The target is a thiamine-binding protein domain-containing protein from Sulfolobaceae.

Target sequence: MKVLVDIAVEPLGTSSTSISKYVKKVFEILDRRGIRYYPAPSMTTIELDDITQLGYLLKEINDELEKMGVKRVVTLLKIDDRRDKENSIDHKLEVIKK

Starting binder: SKEELRAHFEEAFAILEELEATGDPEAMEELAAIRDQMAALRREVFGGPSPSNSEFMDYMIELQAMVIALHQLQMEYLN

Here is the predicted structure of the unmutated complex.
Amino acid sequence: MKVLVDIAVEPLGTSSTSISKYVKKVFEILDRRGIRYYPAPSMTTIELDDITQLGYLLKEINDELEKMGVKRVVTLLKIDDRRDKENSIDHKLEVIKK
Amino acid sequence: SKEELRAHFEEAFAILEELEATGDPEAMEELAAIRDQMAALRREVFGGPSPSNSEFMDYMIELQAMVIALHQLQMEYLN
Repeated sequence: MKVLVDIAVEPLGTSSTSISKYVKKVFEILDRRGIRYYPAPSMTTIELDDITQLGYLLKEINDELEKMGVKRVVTLLKIDDRRDKENSIDHKLEVIKK
Repeated sequence: SKEELRAHFEEAFAILEELEATGDPEAMEELAAIRDQMAALRREVFGGPSPSNSEFMDYMIELQAMVIALHQLQMEYLN
């Protein structure tokens, strides 16, 4: 069973033209960690095998953004741990598209 | 799909237009840059063939970056 997390990583104190590279870094980290994701305009849905992965993911994101000069990051999370039924990006997308 | 991207672009441009309507001179330079980026991306998406799955994901990531930038400006200049 997967845990679905909607995540929005917001770098603060940077120019608007710099946001694209910081957002791209987040997706590079997801790719390197093998985390399945689906981006939407406001948030990205990710699948985690284990919720403890979230702590390590967030630390890496914040550390990498700091290396790029970002001194303040605000991250919004919605965590959906559903154990009574399958919970996946594919299922969520079918429901949303209806 | 292109329909899904179109709806997302409409939402993003609505946010942009709301911020532009404030007339805040400190925000206008940054808004113009974002408008140029959004317009260029929209032309790329809708001026060419239907995107592959990989291209769709890249476009969504680019659009998300632009929406995040708009939200940042909205927080800074409209509150």

All structures and binding effects here are computed predictions rather than measurements.

## Design 1

Modelling I61G+Q64F suggests poorer binding to the target than the starting binder, which serves as the first reference. Both mutations lie in the binder's helix 3, where glycine removes a branched side chain and may loosen the helix, while phenylalanine replaces a polar amide with a ring. Neither binder can be placed reliably on the target, so contacts cannot explain the decline. The pair is dropped.

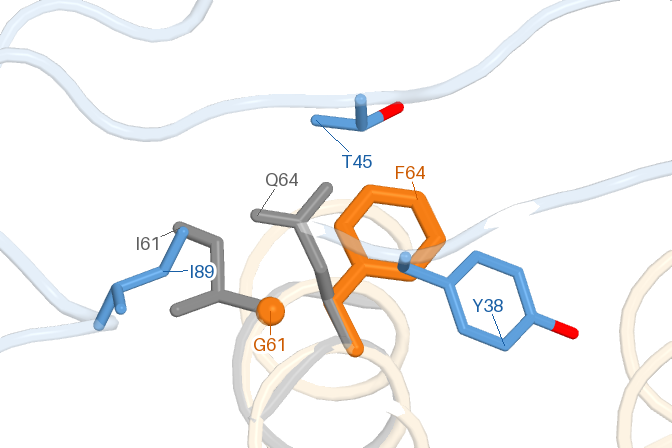
I61G+Q64F near target Y38, T45 and I89, with the old binder laid onto the new pose, old side chains in gray, new ones in orange and target residues in blue. Throughout, dashed lines are the polar contacts of just the one model drawn; a bond that most other predictions lack is treated as absent in the text.

## Design 2

For this binder, I34V+A65L is predicted to hinder binding. It shortens a hydrophobic side chain in helix 2 and enlarges one in helix 3. With the binding mode uncertain before and after, the loss cannot be traced to either site, and the starting binder remains the reference.

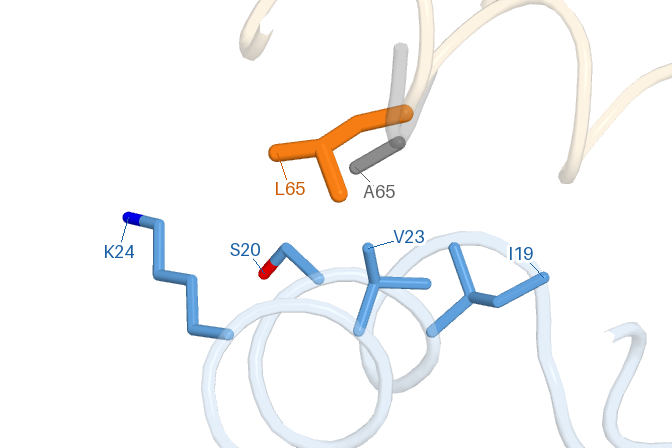
A65L with target I19, S20, V23 and K24.

## Design 3

The computed effect of H8L+F13Y on binding, judged against the reference, is a reduction. Within helix 1, leucine replaces a polar ring and tyrosine adds a hydroxyl to a nonpolar one. There is still no dependable interface to interpret, and neither mutation is kept.

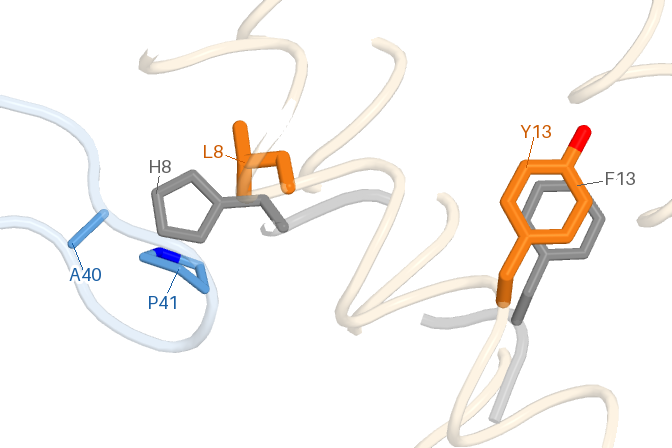
H8L+F13Y with target A40 and P41.

## Design 4

Next to the reference, the A33E+E76M variant is expected to bind the target about equally well. Helix 2 gains a negative charge and helix 3 loses one, but the binder's position on the target stays unresolved. The reference is unchanged.

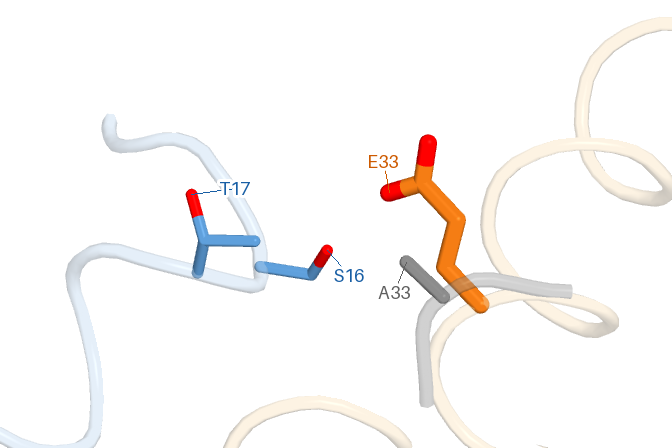
A33E with target S16 and T17.

## Design 5

The binder with E4M+E30Q is predicted to bind the target about as avidly as the reference. Removing an acidic group from each of helices 1 and 2 does not produce a well-defined complex, and both glutamates stay.

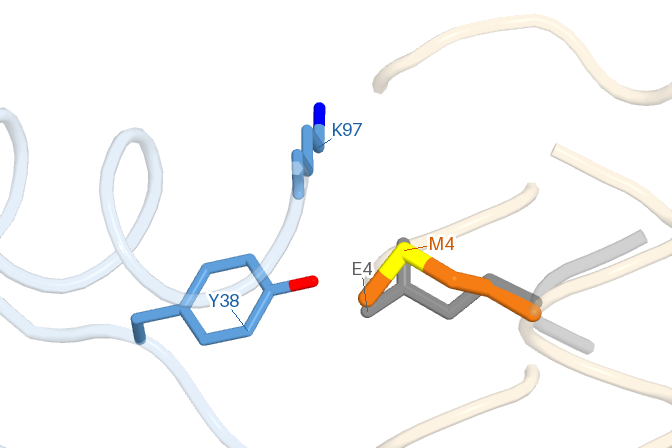
E4M with target Y38 and K97.

## Design 6

If the binder is given E26A+Q37K+Q72H+N79S, it is expected to bind the target much as before. The mutations fall in loops (26 and 79), helix 2 (37) and helix 3 (72), and together make the binder less negative. No trustworthy binding mode emerges, and the set is not adopted.

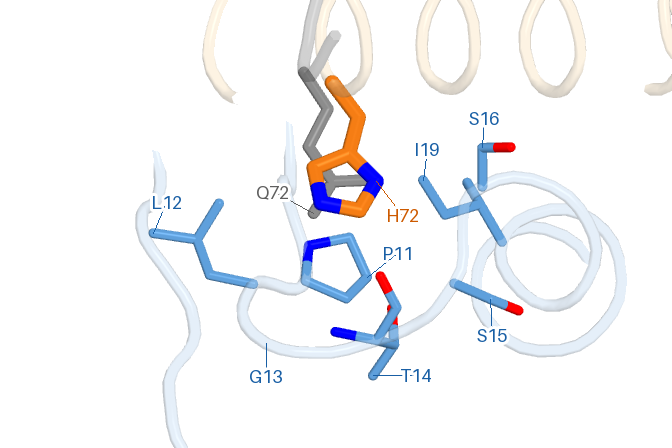
Q72H with the target stretch from P11 to S16, and target I19.

## Design 7

Modelling L16A+L70M suggests far better binding to the target. The binder now takes up a well-defined position, yet neither A16 in helix 1 nor M70 in helix 3 keeps a contact with the target. The benefit is presumably indirect: replacing two leucines with a smaller and a more flexible side chain may let the helices settle into a shape that fits. Their separate contributions are unknown, and both are carried forward in the new reference.

In this complex, the binder's helix 3 supplies most of the interface, running from M57 on target F27 to H71 on target E10. From helix 1, binder H8 meets target Y38, A40 and P41.

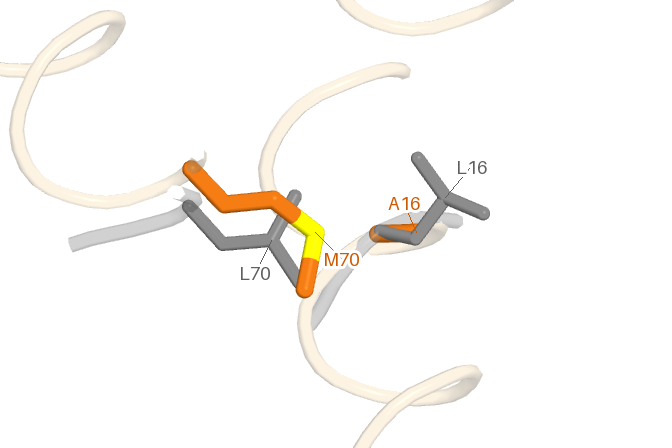
L16A+L70M, with the old binder laid onto the new pose and no target residue close enough to be drawn.

## Design 8

For this binder, A7R+N53R is predicted to hinder binding severely. Neither position, in helices 1 and 3 respectively, holds a target contact before or after, but the interface shifts elsewhere. Binder H8, M57 and I61 lose their packing against target Y38, F27 and S20, respectively. Meanwhile, binder F56 meets target Y38, binder A65 meets target V23, and binder Q64 gains a hydrogen bond to the backbone of target M43.

One or both bulky, charged arginines may disturb how the helices sit, and the new contacts apparently do not compensate. Design 7 remains the reference.

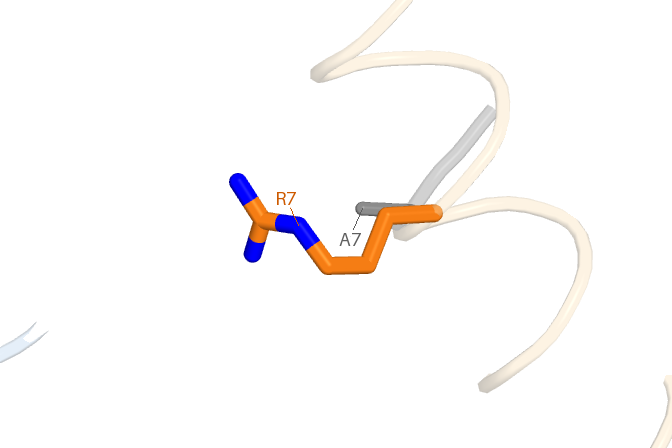
A7R, with no target residue near enough to appear.

## Design 9

The predicted effect of A65I+I68W, judged against the reference, is a large reduction in binding. In the reference, binder A65 rests against target I19 and S20, and binder I68, a turn further along helix 3, also rests on target I19. With both enlarged, the binder no longer has a reliable placement. A plausible reading is that the two helices approach too closely here to admit a branched isoleucine and a bulky indole. Both mutations are discarded.

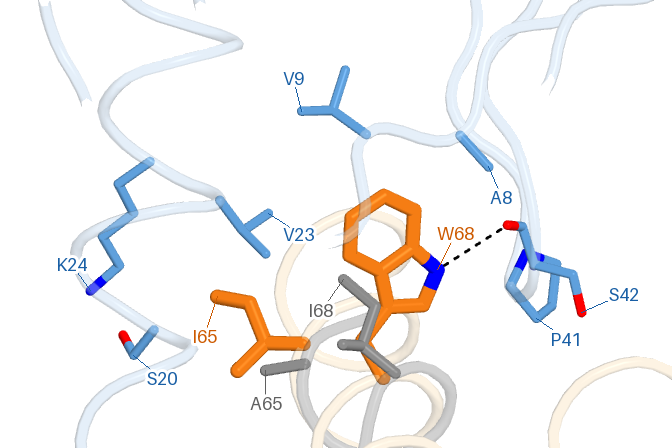
A65I+I68W with target A8, V9, S20, V23, K24, P41 and S42.

## Design 10

Next to the reference, the H8V+E62S+A65V+H71K variant is predicted to bind the target far worse. Before mutation, binder H8 and H71 each combine packing with a hydrogen bond, to target Y38 and E10 respectively. Binder E62 only grazes target S20, while binder A65 sits against target I19 and S20. Afterwards, the complex is too uncertain to assign contacts.

Valine cannot reproduce the ring or side-chain hydrogen bond at position 8 and may crowd position 65. Lysine could in principle pair with target E10, but differs from histidine in reach and shape. Any of these could contribute, and none of the mutations is kept.

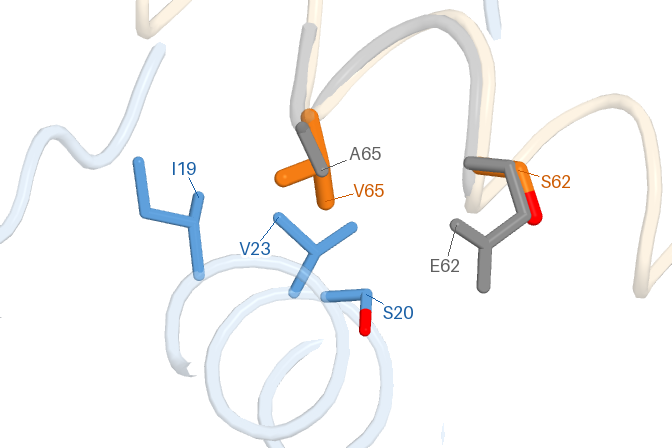
E62S+A65V near target I19, S20 and V23, with the variant laid onto the earlier design's pose.

## Design 11

The binder with M57Q+M60I is expected to bind the target less avidly than the reference. In helix 3, M57 lies against target F27, Y37 and P39. Glutamine keeps the F27 contact and hydrogen bonds to Y37, but gives up the other packing. Binder M60 covers target P39, A40 and P41, whereas isoleucine touches F27 and P39.

Elsewhere, binder Q64 trades target F27 for V23, and binder E11 and Q72 gain hydrogen bonds to target S42 and T14. The decline despite these additions suggests that long, flexible, nonpolar side chains suit this patch of aromatic and proline rings. Both methionines stay.

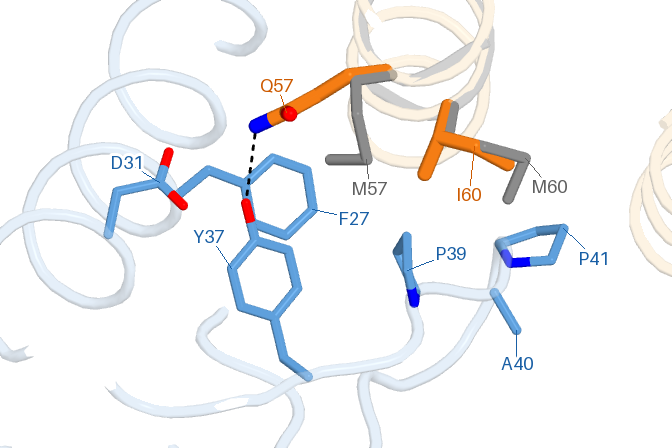
M57Q+M60I with target F27, D31, Y37, P39, A40 and P41.

## Design 12

If the binder is given E62G+L63R+Q64M+A65M, it is predicted to bind the target far worse. These consecutive residues form the middle of helix 3. In the reference, Q64 packs against target F27 and P41 and hydrogen bonds to target T44 and the backbone of A40, bonds that a methionine side chain cannot replace. Arginine puts a charge where binder L63 meets target P41, methionine at 65 adds bulk beside target I19 and S20, and glycine may weaken the helix.

The variant has no dependable binding mode, so these possible causes cannot be separated. The reference stands.

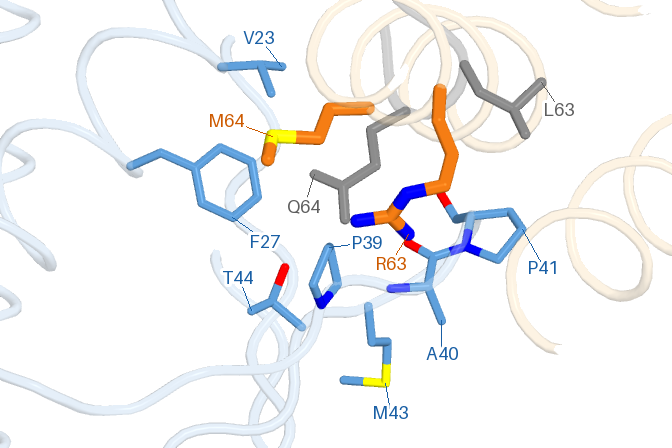
L63R+Q64M near target V23, F27, P39, A40, P41, M43 and T44, with the variant laid onto the earlier design's pose.

## Design 13

Modelling A14G+N53R+M66L+A69E suggests better binding to the target. Only position 69, in helix 3, touches the target: alanine brushes target S16 and I19, while the longer glutamate packs against S16, a polar neighbour that may suit it. Binder G14 in helix 1 and R53 and L66 in helix 3 could act indirectly, so the gain cannot be assigned to A69E alone.

All four mutations enter the new reference. Since N53R is tolerated here, A7R becomes the likelier source of the loss in design 8, although the accompanying mutations differ.

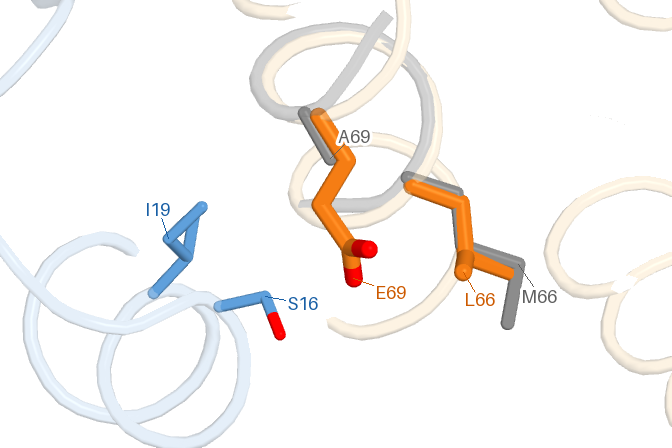
M66L+A69E with target S16 and I19.

## Design 14

For this binder, H8F+E44T is computed to be roughly binding-neutral. Phenylalanine preserves the histidine's packing against target Y38, A40 and P41 but loses its hydrogen bond to Y38. Position 44, in helix 2, makes no lasting target contact. The ring at position 8 may matter more than its hydrogen bond, though a new bond from binder E11 to target S42 could mask a cost. Design 13 remains the reference.

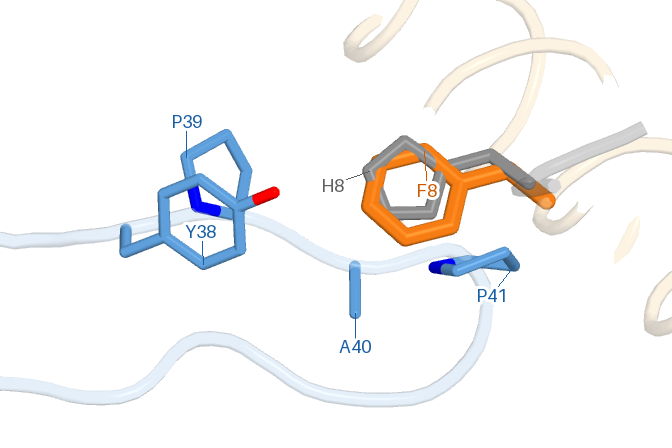
H8F with target Y38, P39, A40 and P41.

## Design 15

The predicted effect of H8F+D24I on binding, judged against the reference, is about neutral. Loop position 24 does not engage the target, and binder F8 again lies against target Y38, A40 and P41. This time no extra hydrogen bond appears elsewhere, which strengthens the inference that ring packing is the main job of position 8. Neither mutation is carried forward.

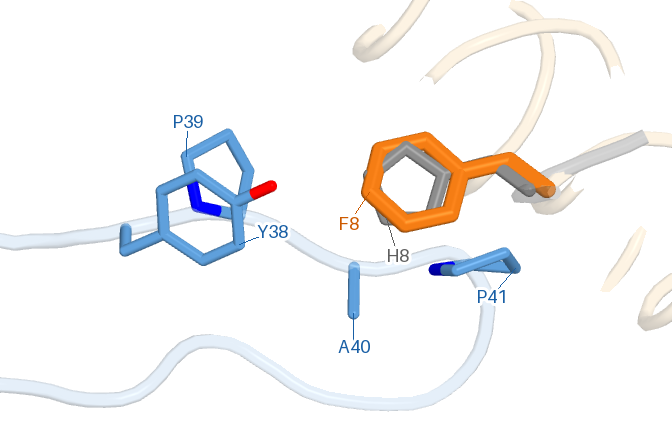
H8F beside the target segment from Y38 to P41.

## Design 16

Next to the reference, the E55A+E76K variant is expected to bind the target about equally well. These sites, near opposite ends of helix 3, have no persistent target contact in either form, which may be why a sizeable shift toward positive charge matters so little. The reference is retained.

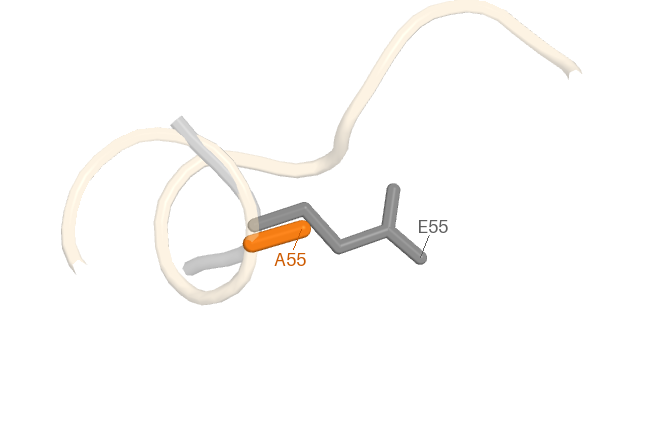
E55A, with no target residue close enough to be drawn.

## Design 17

The binder with E4D+H8D+A65R+M75L is predicted to bind the target less avidly than the reference. In helix 1, both aspartates lose the hydrogen bonds that their predecessors make to target Y38. Binder D4 only skims that tyrosine, and D8 retains packing against target P41 alone. In helix 3, the shorter L75 loses methionine's contact with target L12.

Binder R65 keeps the packing against target I19 and S20 and adds a hydrogen bond to S20, so a long side chain can be accommodated there. Binder E11 and E62 also gain hydrogen bonds, to target S42 and S20. The lost contacts plausibly outweigh these gains, and the set is dropped.

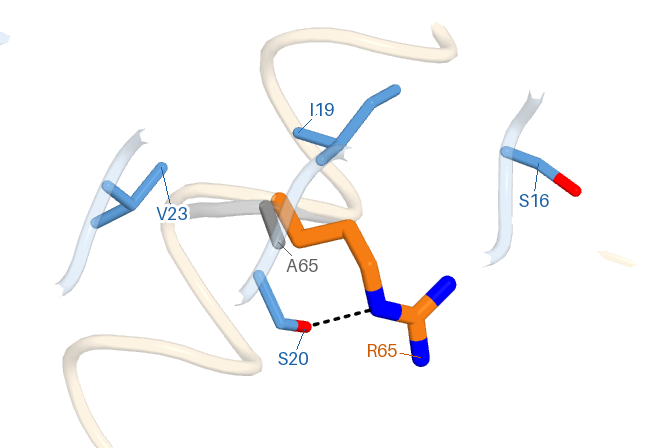
A65R with target S16, I19, S20 and V23.

## Design 18

If the binder is given E17D+E29A, it is expected to bind the target much as the reference does. One acidic side chain is shortened in helix 1 and another removed from helix 2. Neither site engages the target before or after, consistent with the lack of effect, and neither mutation is adopted.

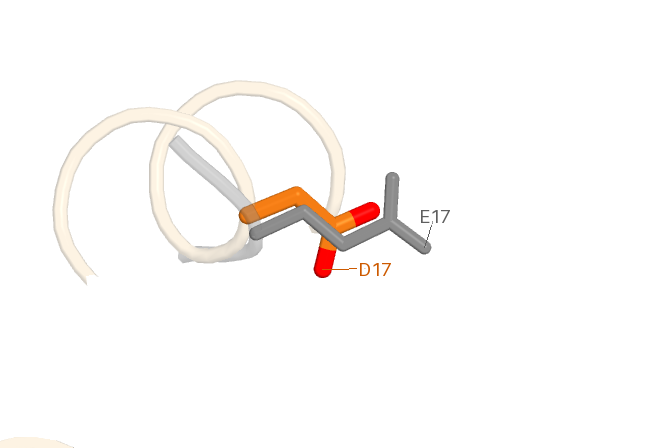
E17D, with no target residue near enough to appear.

## Design 19

Modelling S50E+Q72H suggests better binding to the target. In helix 3, histidine keeps the hydrogen bond that glutamine makes to the backbone of target P11, while loop position 50 stays out of steady contact. Binder E4 loses its packing against target Y38 but retains its hydrogen bond.

These contacts do not explain the gain. The more rigid histidine might hold its bond in better geometry, or the glutamate might influence the loop. Q72H brings no evident benefit in design 6, but there it has different companions and no defined interface. Both mutations are kept.

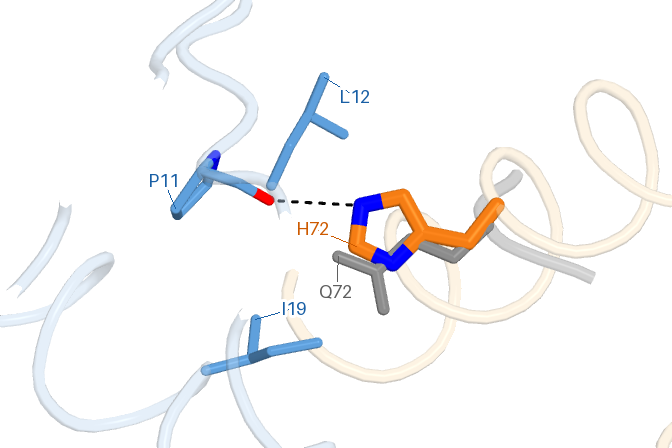
Q72H with target P11, L12 and I19.

## What the target wants

Design 19 is the best overall, and is predicted to bind far better than the starting binder, with a confidently modelled interface. It carries A14G+L16A+S50E+N53R+M66L+A69E+L70M+Q72H.

Final binder: SKEELRAHFEEAFGIAEELEATGDPEAMEELAAIRDQMAALRREVFGGPEPSRSEFMDYMIELQALVIEMHHLQMEYLN

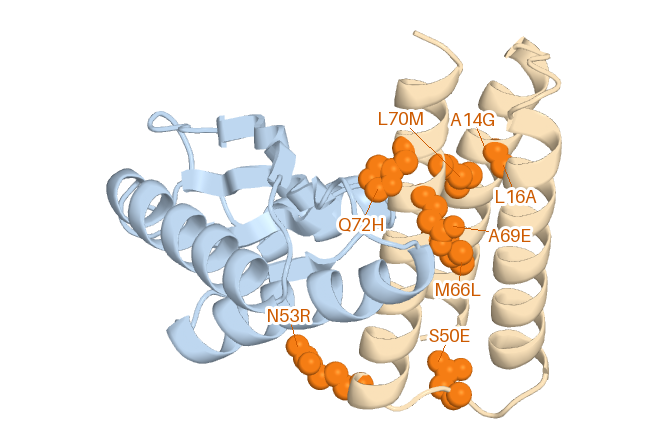
The whole final complex, with the target in pale blue, the binder in pale orange and side chains that differ from the start as orange spheres.

The predictions favor a long binder helix with a mostly nonpolar face. Flexible methionines at 57 and 60 cover target F27, Y37 and P39 to P41. Aliphatic I61 and I68 meet the target helix spanning I19 to F27, while binder L63 and V67 lie against target P41 and binder M75 reaches target L12. Alanine is the safest choice at 65: every design that enlarges it fares worse, although always alongside other mutations.

The favored polar groups have specific partners. Binder Q64 hydrogen bonds to target T44 and the A40 backbone, binder H71 to target E10, and binder H72 to the target P11 backbone, while binder E69 rests against target S16. From helix 1, a glutamate at 4 reaches target Y38, and a ring at 8, either histidine or phenylalanine, covers target Y38, A40 and P41.

The predictions argue against adding bulk at 65 and 68 together, against giving up packing for extra hydrogen bonds and, more tentatively, against arginine at 7. Several charge changes away from the interface make little difference. Positions without target contacts still deserve attention, however, since the step that establishes the modelled interface comes from A16 and M70, a pair worth keeping together.